The target was At1g08985, a B3 domain-containing protein from Arabidopsis thaliana, of which the sequence used here may cover a single domain. Its binding site spanned several strands and the neighbouring loops, with helical residues at the margins.

Target sequence: MDPNMMIVKTLSETDCSHDNKLILPRDKVENIVRSTGVPVPRMGIQVEILDNTNSYWVNLRQSQRGYFIGRGWGELRDARNLKAGDVIKLYWQNTKFIFSM

Starting binder, a helical miniprotein of 66 residues: HLTPAEKARNLARARRRFKEMKRDNRRLLRQFRKKNAGNYGAIDRLRRFLEQLVKDHEAFLKRLAQ

Structure prediction before any mutation:
């Protein structure tokens, strides 16, 4: 498992708000982008988050302030009943994130 | 524990979401080509990534159906 492909995040209150956005650490996403060449257009790109057998299509976006996951995050958050303070892991593998806690 | 009927419904939903994702990705690529005209490298990288994404998910759906 390549640590440069791993994002570990302690969820904030904002990540669990009705805004339905997961804010990602810029440096970790940039490590993935530089290492794999995965494109992230400003208009966003749909990628998969896989939680065991449950697949979630999410919109990965870049803004001037960094990267976030918008559409699709809320479904995963609600299915897992995620709360502020929970620690999640997103491991980039091929074309998708593998979700774990 | 999922019944066979529940598994079939989940698979059908996953296939519909995948079809929607493919449509959205085609629209994305079209928009990206317009905004980045002449940047053939960037356009090619996006196209290749989207093609691989489709292939990877087709393999996943095949396994899920087994």
């Amino acid at each position: 498992m390549d640590p440069n492909m791993m994002i570990v995040k302690t969820l904030s209150e904002t990540d669990c708000s009705h805004d339905n956005k997961l804010i990602l650490p810029r440096d970790k996403v940039e490590n993935i982008v530089r290492s794999t060449g995965v494109p992230v257009p400003r208009m966003g790109i749909q990628v998969e988050i896989l939680d065991n057998t449950n697949s979630y299509w999410v919109n990965l976006r870049q803004s001037q302030r960094g990267y976030f996951i918008g559409r699709g995050w809320g479904e995963l958050r609600d299915a897992r009943n995620l709360k502020a303070g929970d620690v999640i892991k997103l491991y980039w593998q091929n074309t998708k994130f593998i979700f774990s806690m | 524990h999922l019944t066979p009927a529940e598994k079939a419904r989940n698979l059908a939903r996953a296939r519909r979401r995948f079809k929607e994702m493919k449509r959205d990705n085609r629209r994305l690529l079209r928009q990206f080509r317009k905004k980045n005209a002449g940047n053939y490298g960037a356009i090619d990288r996006l196209r290749r990534f989207l093609e691989q994404l489709v292939k990877d998910h087709e393999a996943f759906l095949k396994r899920l159906a087994q």

On the target, V38, P39, P41, M43, I45, V47 and W92 formed a nonpolar region, while W57 offered an aromatic surface among the polar Q46, E48, R71 and E75. The binder met this site with two helices. The first supplied residues such as R17, M21, D24 and L28, and the second supplied F49, L53, H57 and F60, among others.

Every structure and every effect on binding described here was computed, and none was measured. Each candidate was made from, and compared with, the best design up to that point, called the parent.

## Candidate 1: L28I and H57V

With L28I and H57V, the binder was predicted to bind more weakly. In the first helix, L28 had rested against target M43 and I45, whereas isoleucine met P41 instead. In the second helix, valine preserved the contact that H57 had made with target W57 but could not replace its hydrogen bond to E48. Either loss could have mattered, and neither substitution was kept.

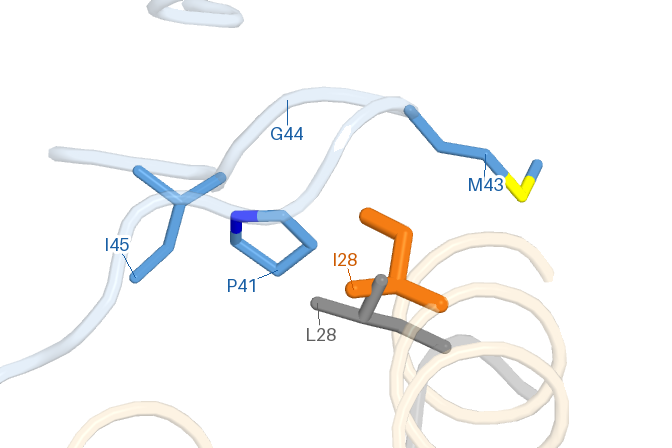
L28I, with the old side chain in gray, the new one in orange, and target P41, M43, G44 and I45 in blue. Dashes in these pictures mark polar contacts in a single prediction; the text counts only contacts that most of the models share.

## Candidate 2: Q31E and H57Q

Combining Q31E with H57Q gave what was expected to be a far weaker binder. Binder Q31 had only grazed target M43, while H57 had engaged target E48 and W57. The substitutions added a negative charge near a nonpolar residue and removed an aromatic ring. The candidate could not be placed reliably on the target, so no new contacts were available to explain the result, and the parent stayed.

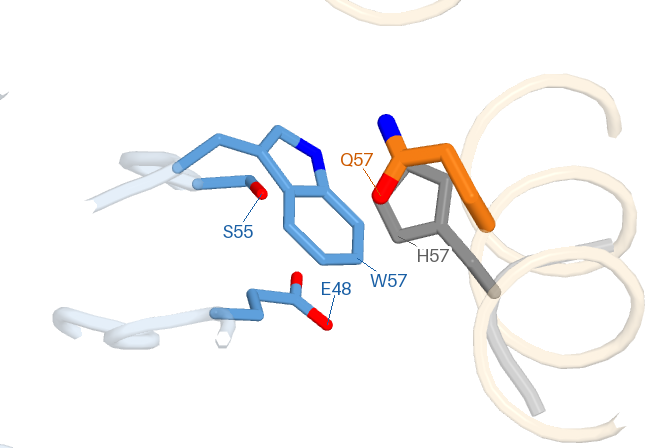
H57Q beside target E48, S55 and W57.

## Candidate 3: F49Y

The F49Y candidate was predicted to bind far more weakly. From the second helix, F49 had nestled among target V38, P39, I45, V47, W92 and T95. Tyrosine gained a hydrogen bond to the backbone of target Q46 but lost V47 and W92. Burying a hydroxyl group means stripping away its water, and the new bond probably did not repay that cost and the disturbed packing. F49 was retained.

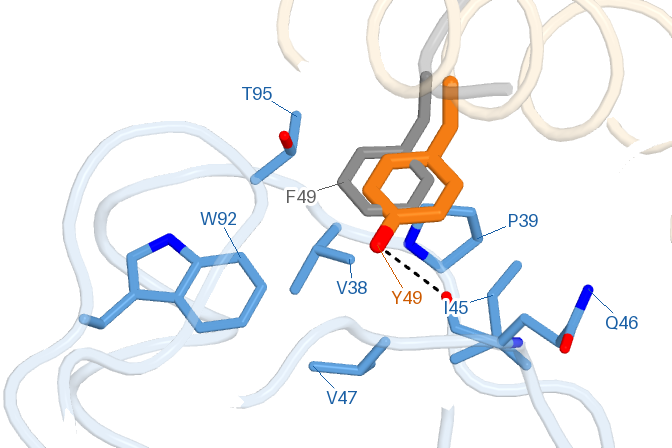
F49Y among target V38, P39, I45, Q46, V47, W92 and T95.

## Candidate 4: L28Y

L28Y left predicted binding about the same. Tyrosine kept leucine's contact with target I45, exchanged M43 for P41, and formed a hydrogen bond to the backbone of P39. Nearby, binder F32 moved from target P41 to P39, while binder L46 and F49 lost P39. The gains and losses seemed to cancel, and the substitution was not carried forward.

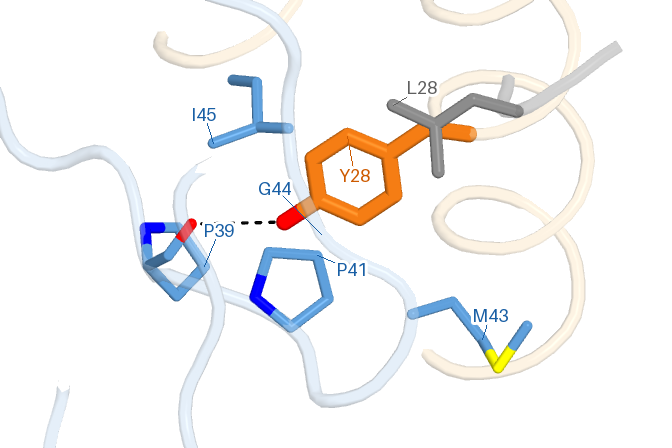
L28Y with target P39, P41, M43, G44 and I45.

## Candidate 5: L46A and H57N

The candidate carrying L46A and H57N was expected to be a much weaker binder. Alanine shortened a second-helix side chain that had touched target P39, and asparagine replaced the histidine that had bridged target E48 and W57. Both plausibly reduced the surface available for packing, but the modelled complex was too uncertain to show this or to separate their effects. The pair was dropped.

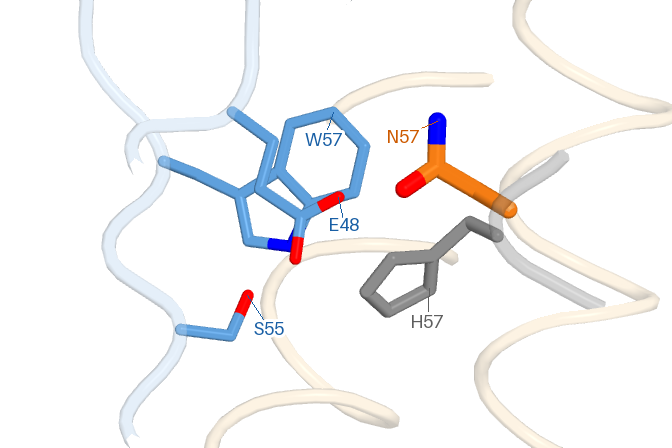
H57N near target E48, S55 and W57.

## Candidate 6: H1M and P4A

After H1M and P4A, the binder was predicted to bind about as tightly as its parent. Both positions lay at its amino-terminal end, and neither held a lasting contact with the target before or after. Elsewhere, binder Q31 settled against target M43, and binder D24 lost its salt bridge to target R71. The starting design remained the parent.

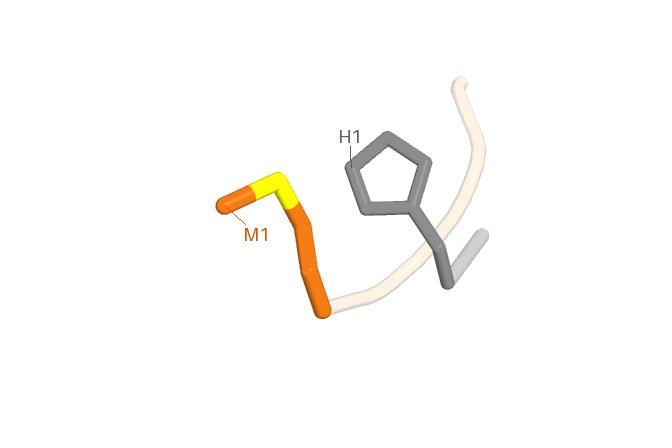
H1M, with the old binder laid onto the new pose and no target residue near enough to draw.

## Candidate 7: Q31F

Q31F was predicted to make the binder bind more tightly, and this candidate became the parent. The glutamine in the first helix had brushed target M43, yet phenylalanine made no consistent target contact. Instead, the binder shifted on the site. Its R17 gained a backbone hydrogen bond with target Q46 and came against target R71, despite their like charges. The salt bridge from binder D24 to R71 disappeared, as did the contacts of binder F32 with target P41 and binder F49 with target P39.

The benefit therefore appeared to be indirect, perhaps a better seating of the helices, although the contacts alone did not explain it.

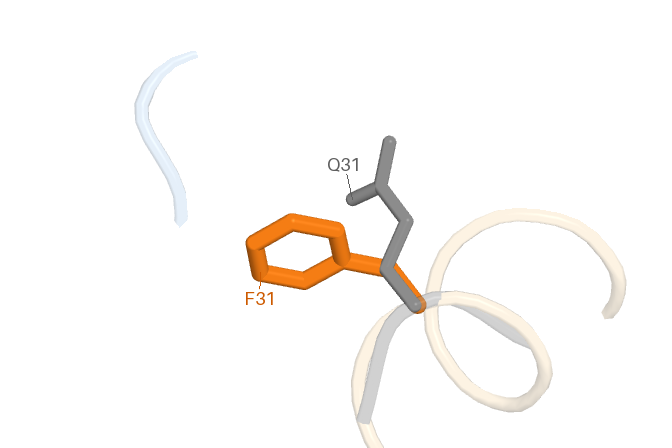
Q31F, with the old binder superimposed on the new pose and no target residue within drawing range.

## Candidate 8: F49W and L53M

Together, F49W and L53M produced a design predicted to bind far more weakly than the new parent. Tryptophan touched the same target residues as phenylalanine had: V38, I45, W92 and T95. One helical turn along, methionine met target Q46 and V47 where leucine had met I45, and binder D56 lost its hydrogen bond to target T95. The larger ring may have crowded the site, or the flexible methionine may have fitted less well. Neither was tested alone, and neither was kept.

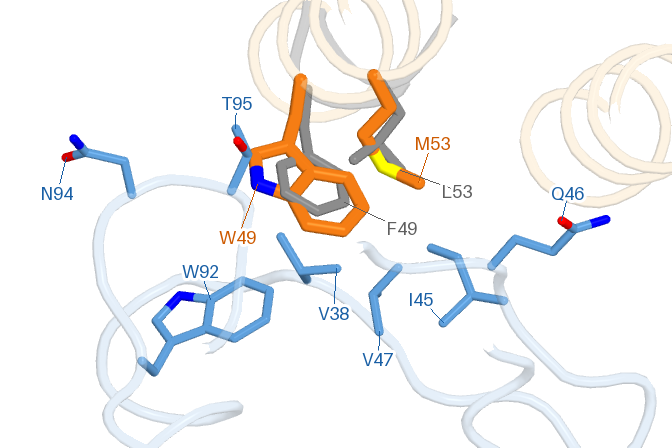
F49W and L53M with target V38, I45, Q46, V47, W92, N94 and T95.

## Candidate 9: F49Y alongside F31

Made in the parent that carried F31, F49Y was again expected to give a far weaker binder. Tyrosine lost target W92 and picked up P39, and the binder shifted. Its N10 formed hydrogen bonds to target T53 and N54, while its R17 lost the backbone hydrogen bond with target Q46. Tyrosine had now lost W92 in both backgrounds, which suggested that this nonpolar patch suited a ring without a hydroxyl. F49 stayed.

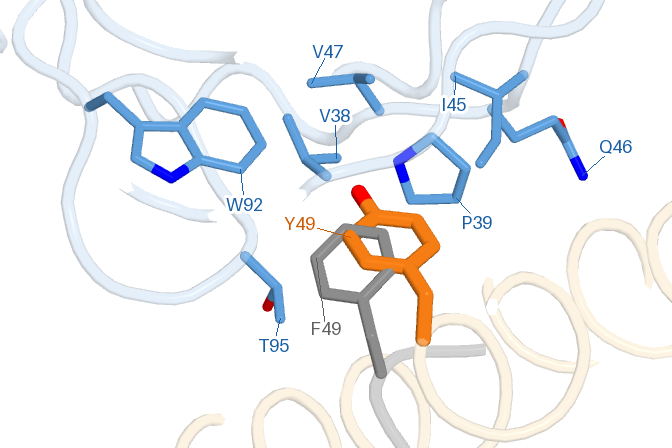
F49Y shown with target V38, P39, I45, Q46, V47, W92 and T95.

## Candidate 10: L28F

The L28F candidate was predicted to bind slightly more tightly and became the parent. Leucine had contacted target P39, P41 and I45, and phenylalanine kept the prolines while trading I45 for V38. Binder L50 now reached target I45, and binder L46 moved from target P39 to V38. Aromatic rings often lie well against proline, so a somewhat better fit to this loop may have supplied the small gain.

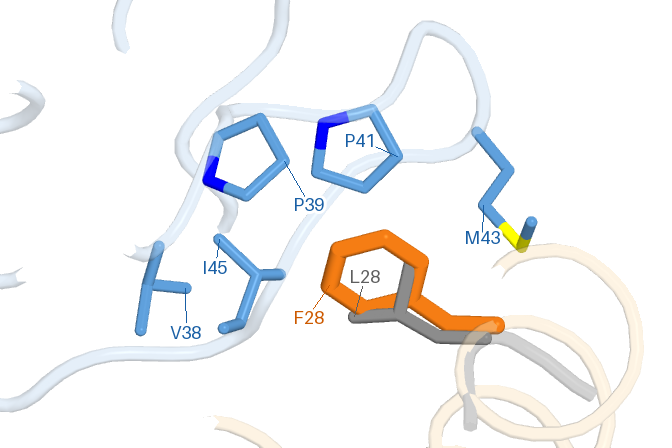
L28F beside target V38, P39, P41, M43 and I45.

## Candidate 11: A14Y and H57Y

With A14Y and H57Y, the design was expected to be a slightly stronger binder, and both were carried forward. In the first helix, A14 had made no regular contact, and tyrosine only just reached target E75. Binder H57, which in this parent no longer formed a hydrogen bond to target E48, had leaned on target W57, and tyrosine did likewise. Its larger ring may have covered the tryptophan better, but the gain could not be assigned to either substitution.

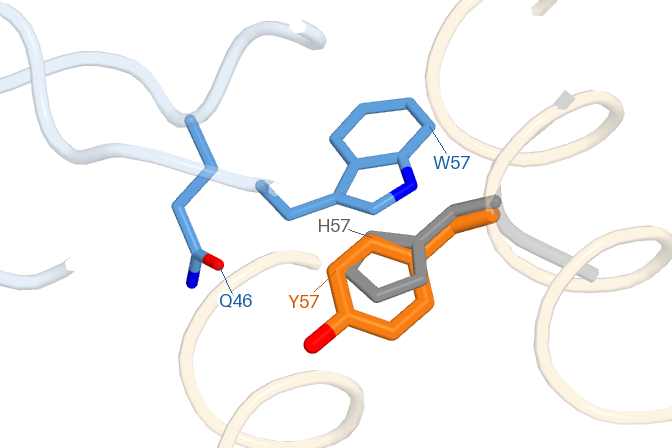
H57Y next to target Q46 and W57.

## Candidate 12: R17F

R17F made no appreciable difference to predicted binding. Binder R17 had sat in mixed surroundings, forming a salt bridge with target E75 while lying close to the positive R71. Phenylalanine preserved the contact with R71 and the backbone hydrogen bond with target Q46. Removing the charge eliminated attraction and repulsion together, which may explain the even result. The parent kept R17.

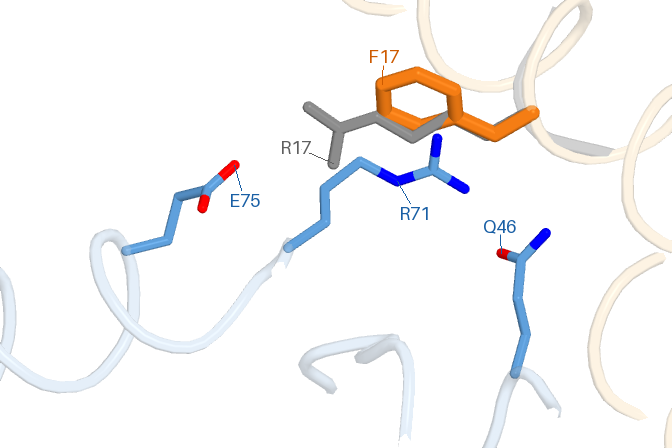
R17F with target Q46, R71 and E75.

## Candidate 13: E20Q

The E20Q candidate was expected to be about as strong a binder as the parent. In the first helix, E20 had formed a salt bridge with target R71, whereas glutamine found no stable partner. Binder F49, L50 and L53 also lost target I45, while binder D56 gained a hydrogen bond to target T95. The contacts did not make clear why these losses cost so little. E20Q was not adopted.

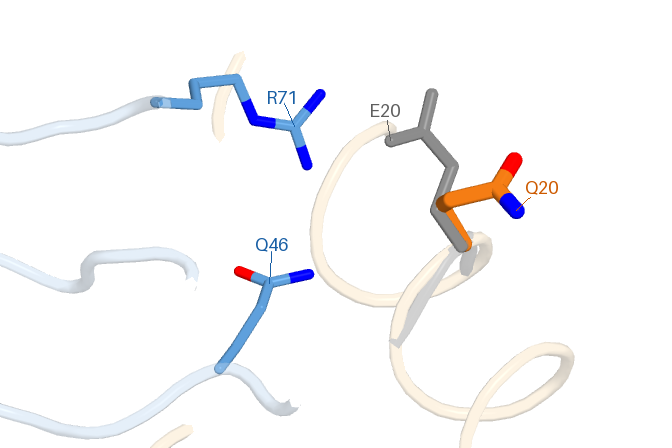
E20Q near target Q46 and R71.

## Candidate 14: R45S

With R45S, predicted binding was essentially unchanged. This second-helix arginine had made only glancing contact with target T36, and serine made none that persisted. Some packing against target V38 and I45 was lost, while binder D56 gained a hydrogen bond to target T95. The long charged side chain appeared dispensable at this edge of the site, but the parent was retained.

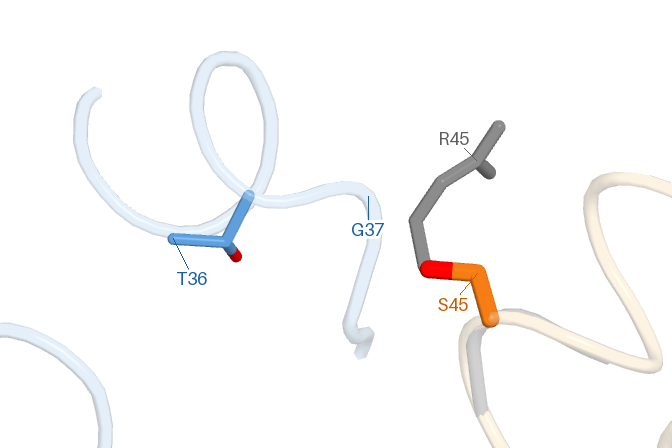
R45S beside target T36 and G37.

## Candidate 15: F28N

F28N gave a design predicted to bind slightly more weakly. Phenylalanine had covered target P39 and P41. Asparagine kept P41, reached M43 and formed a hydrogen bond to the backbone of target G44, but gave up P39. Binder L46 also lost target V38. The new polar contact apparently fell a little short of replacing the nonpolar cover, and F28 stayed.

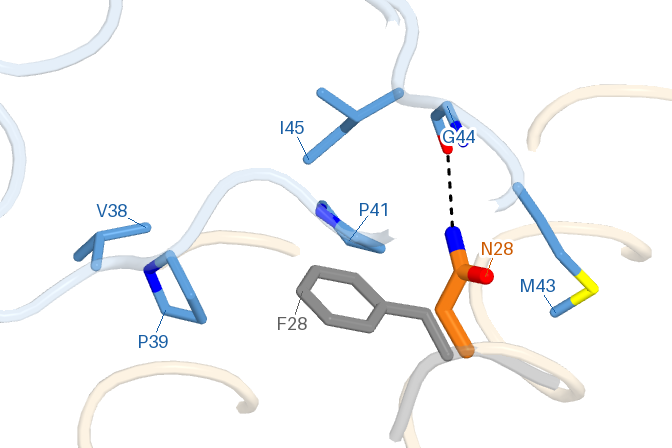
F28N among target V38, P39, P41, M43, G44 and I45.

## Candidate 16: F28L

The reversion F28L was predicted to bind about as tightly as the parent and was not taken up. Leucine touched target P39 and P41 just as phenylalanine had, although contacts elsewhere rearranged. The slight advantage of phenylalanine in candidate 10 was thus not evident once binder Y14 and Y57 were present. Covering the prolines probably mattered more than having an aromatic ring.

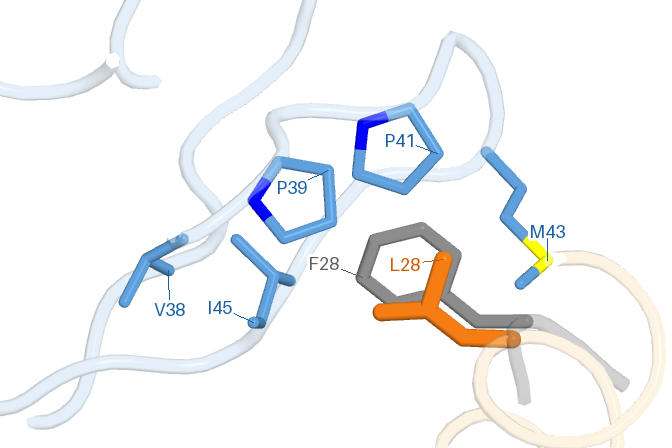
F28L with target V38, P39, P41, M43 and I45.

## Candidate 17: R17Q

R17Q was expected to yield neither a stronger nor a weaker binder. Glutamine kept the backbone hydrogen bond with target Q46 and the contact with R71, while shedding both the salt bridge to target E75 and the repulsion from R71. This echoed R17F and supported the inference that the charge brought little net benefit. The parent was unchanged.

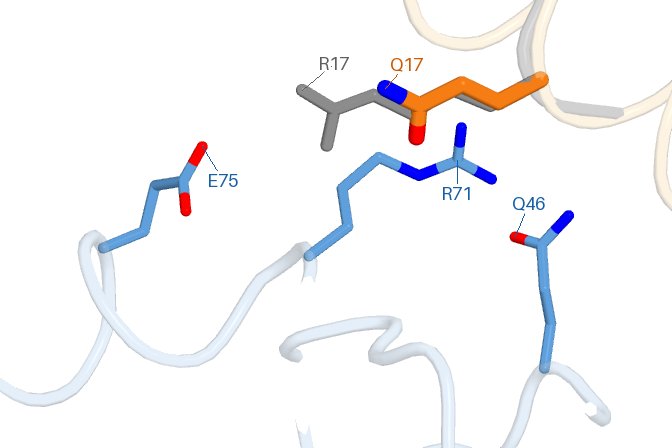
R17Q beside target Q46, R71 and E75.

## What the target wanted from a binder

The best design was candidate 11, which carried A14Y, L28F, Q31F and H57Y. It was predicted to bind far more tightly than the starting design, and its interface was modelled with confidence.

Final sequence: HLTPAEKARNLARYRRRFKEMKRDNRRFLRFFRKKNAGNYGAIDRLRRFLEQLVKDYEAFLKRLAQ

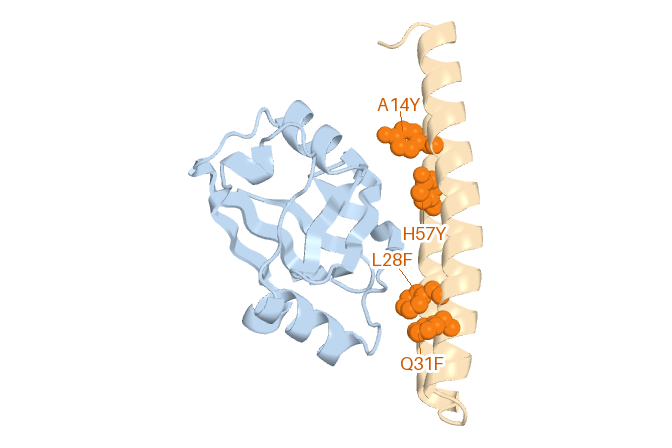
The final complex, with the target in pale blue, the binder in pale orange, and the side chains that differ from the start as orange spheres.

The predictions favored a largely nonpolar interface built around binder F49, which met target V38, I45, W92 and T95, supported by binder L46, L50 and L53. At binder position 28, they favored a sizeable nonpolar side chain, phenylalanine or leucine, over target P39 and P41. Target W57 was covered by binder residues including M21, Y57 and F60. Phenylalanine was also favored at binder position 31, apparently through an indirect effect, whereas the charges at positions 17, 20 and 45 could each be removed with little predicted change.

The clearest thing to avoid was tyrosine at binder position 49. The predictions also disfavored F49W paired with L53M and, mildly, asparagine at position 28. Every candidate with a nonaromatic residue at binder position 57 was predicted to bind more weakly, so a ring there looked the safer choice, although each of those candidates carried a second substitution that may have contributed.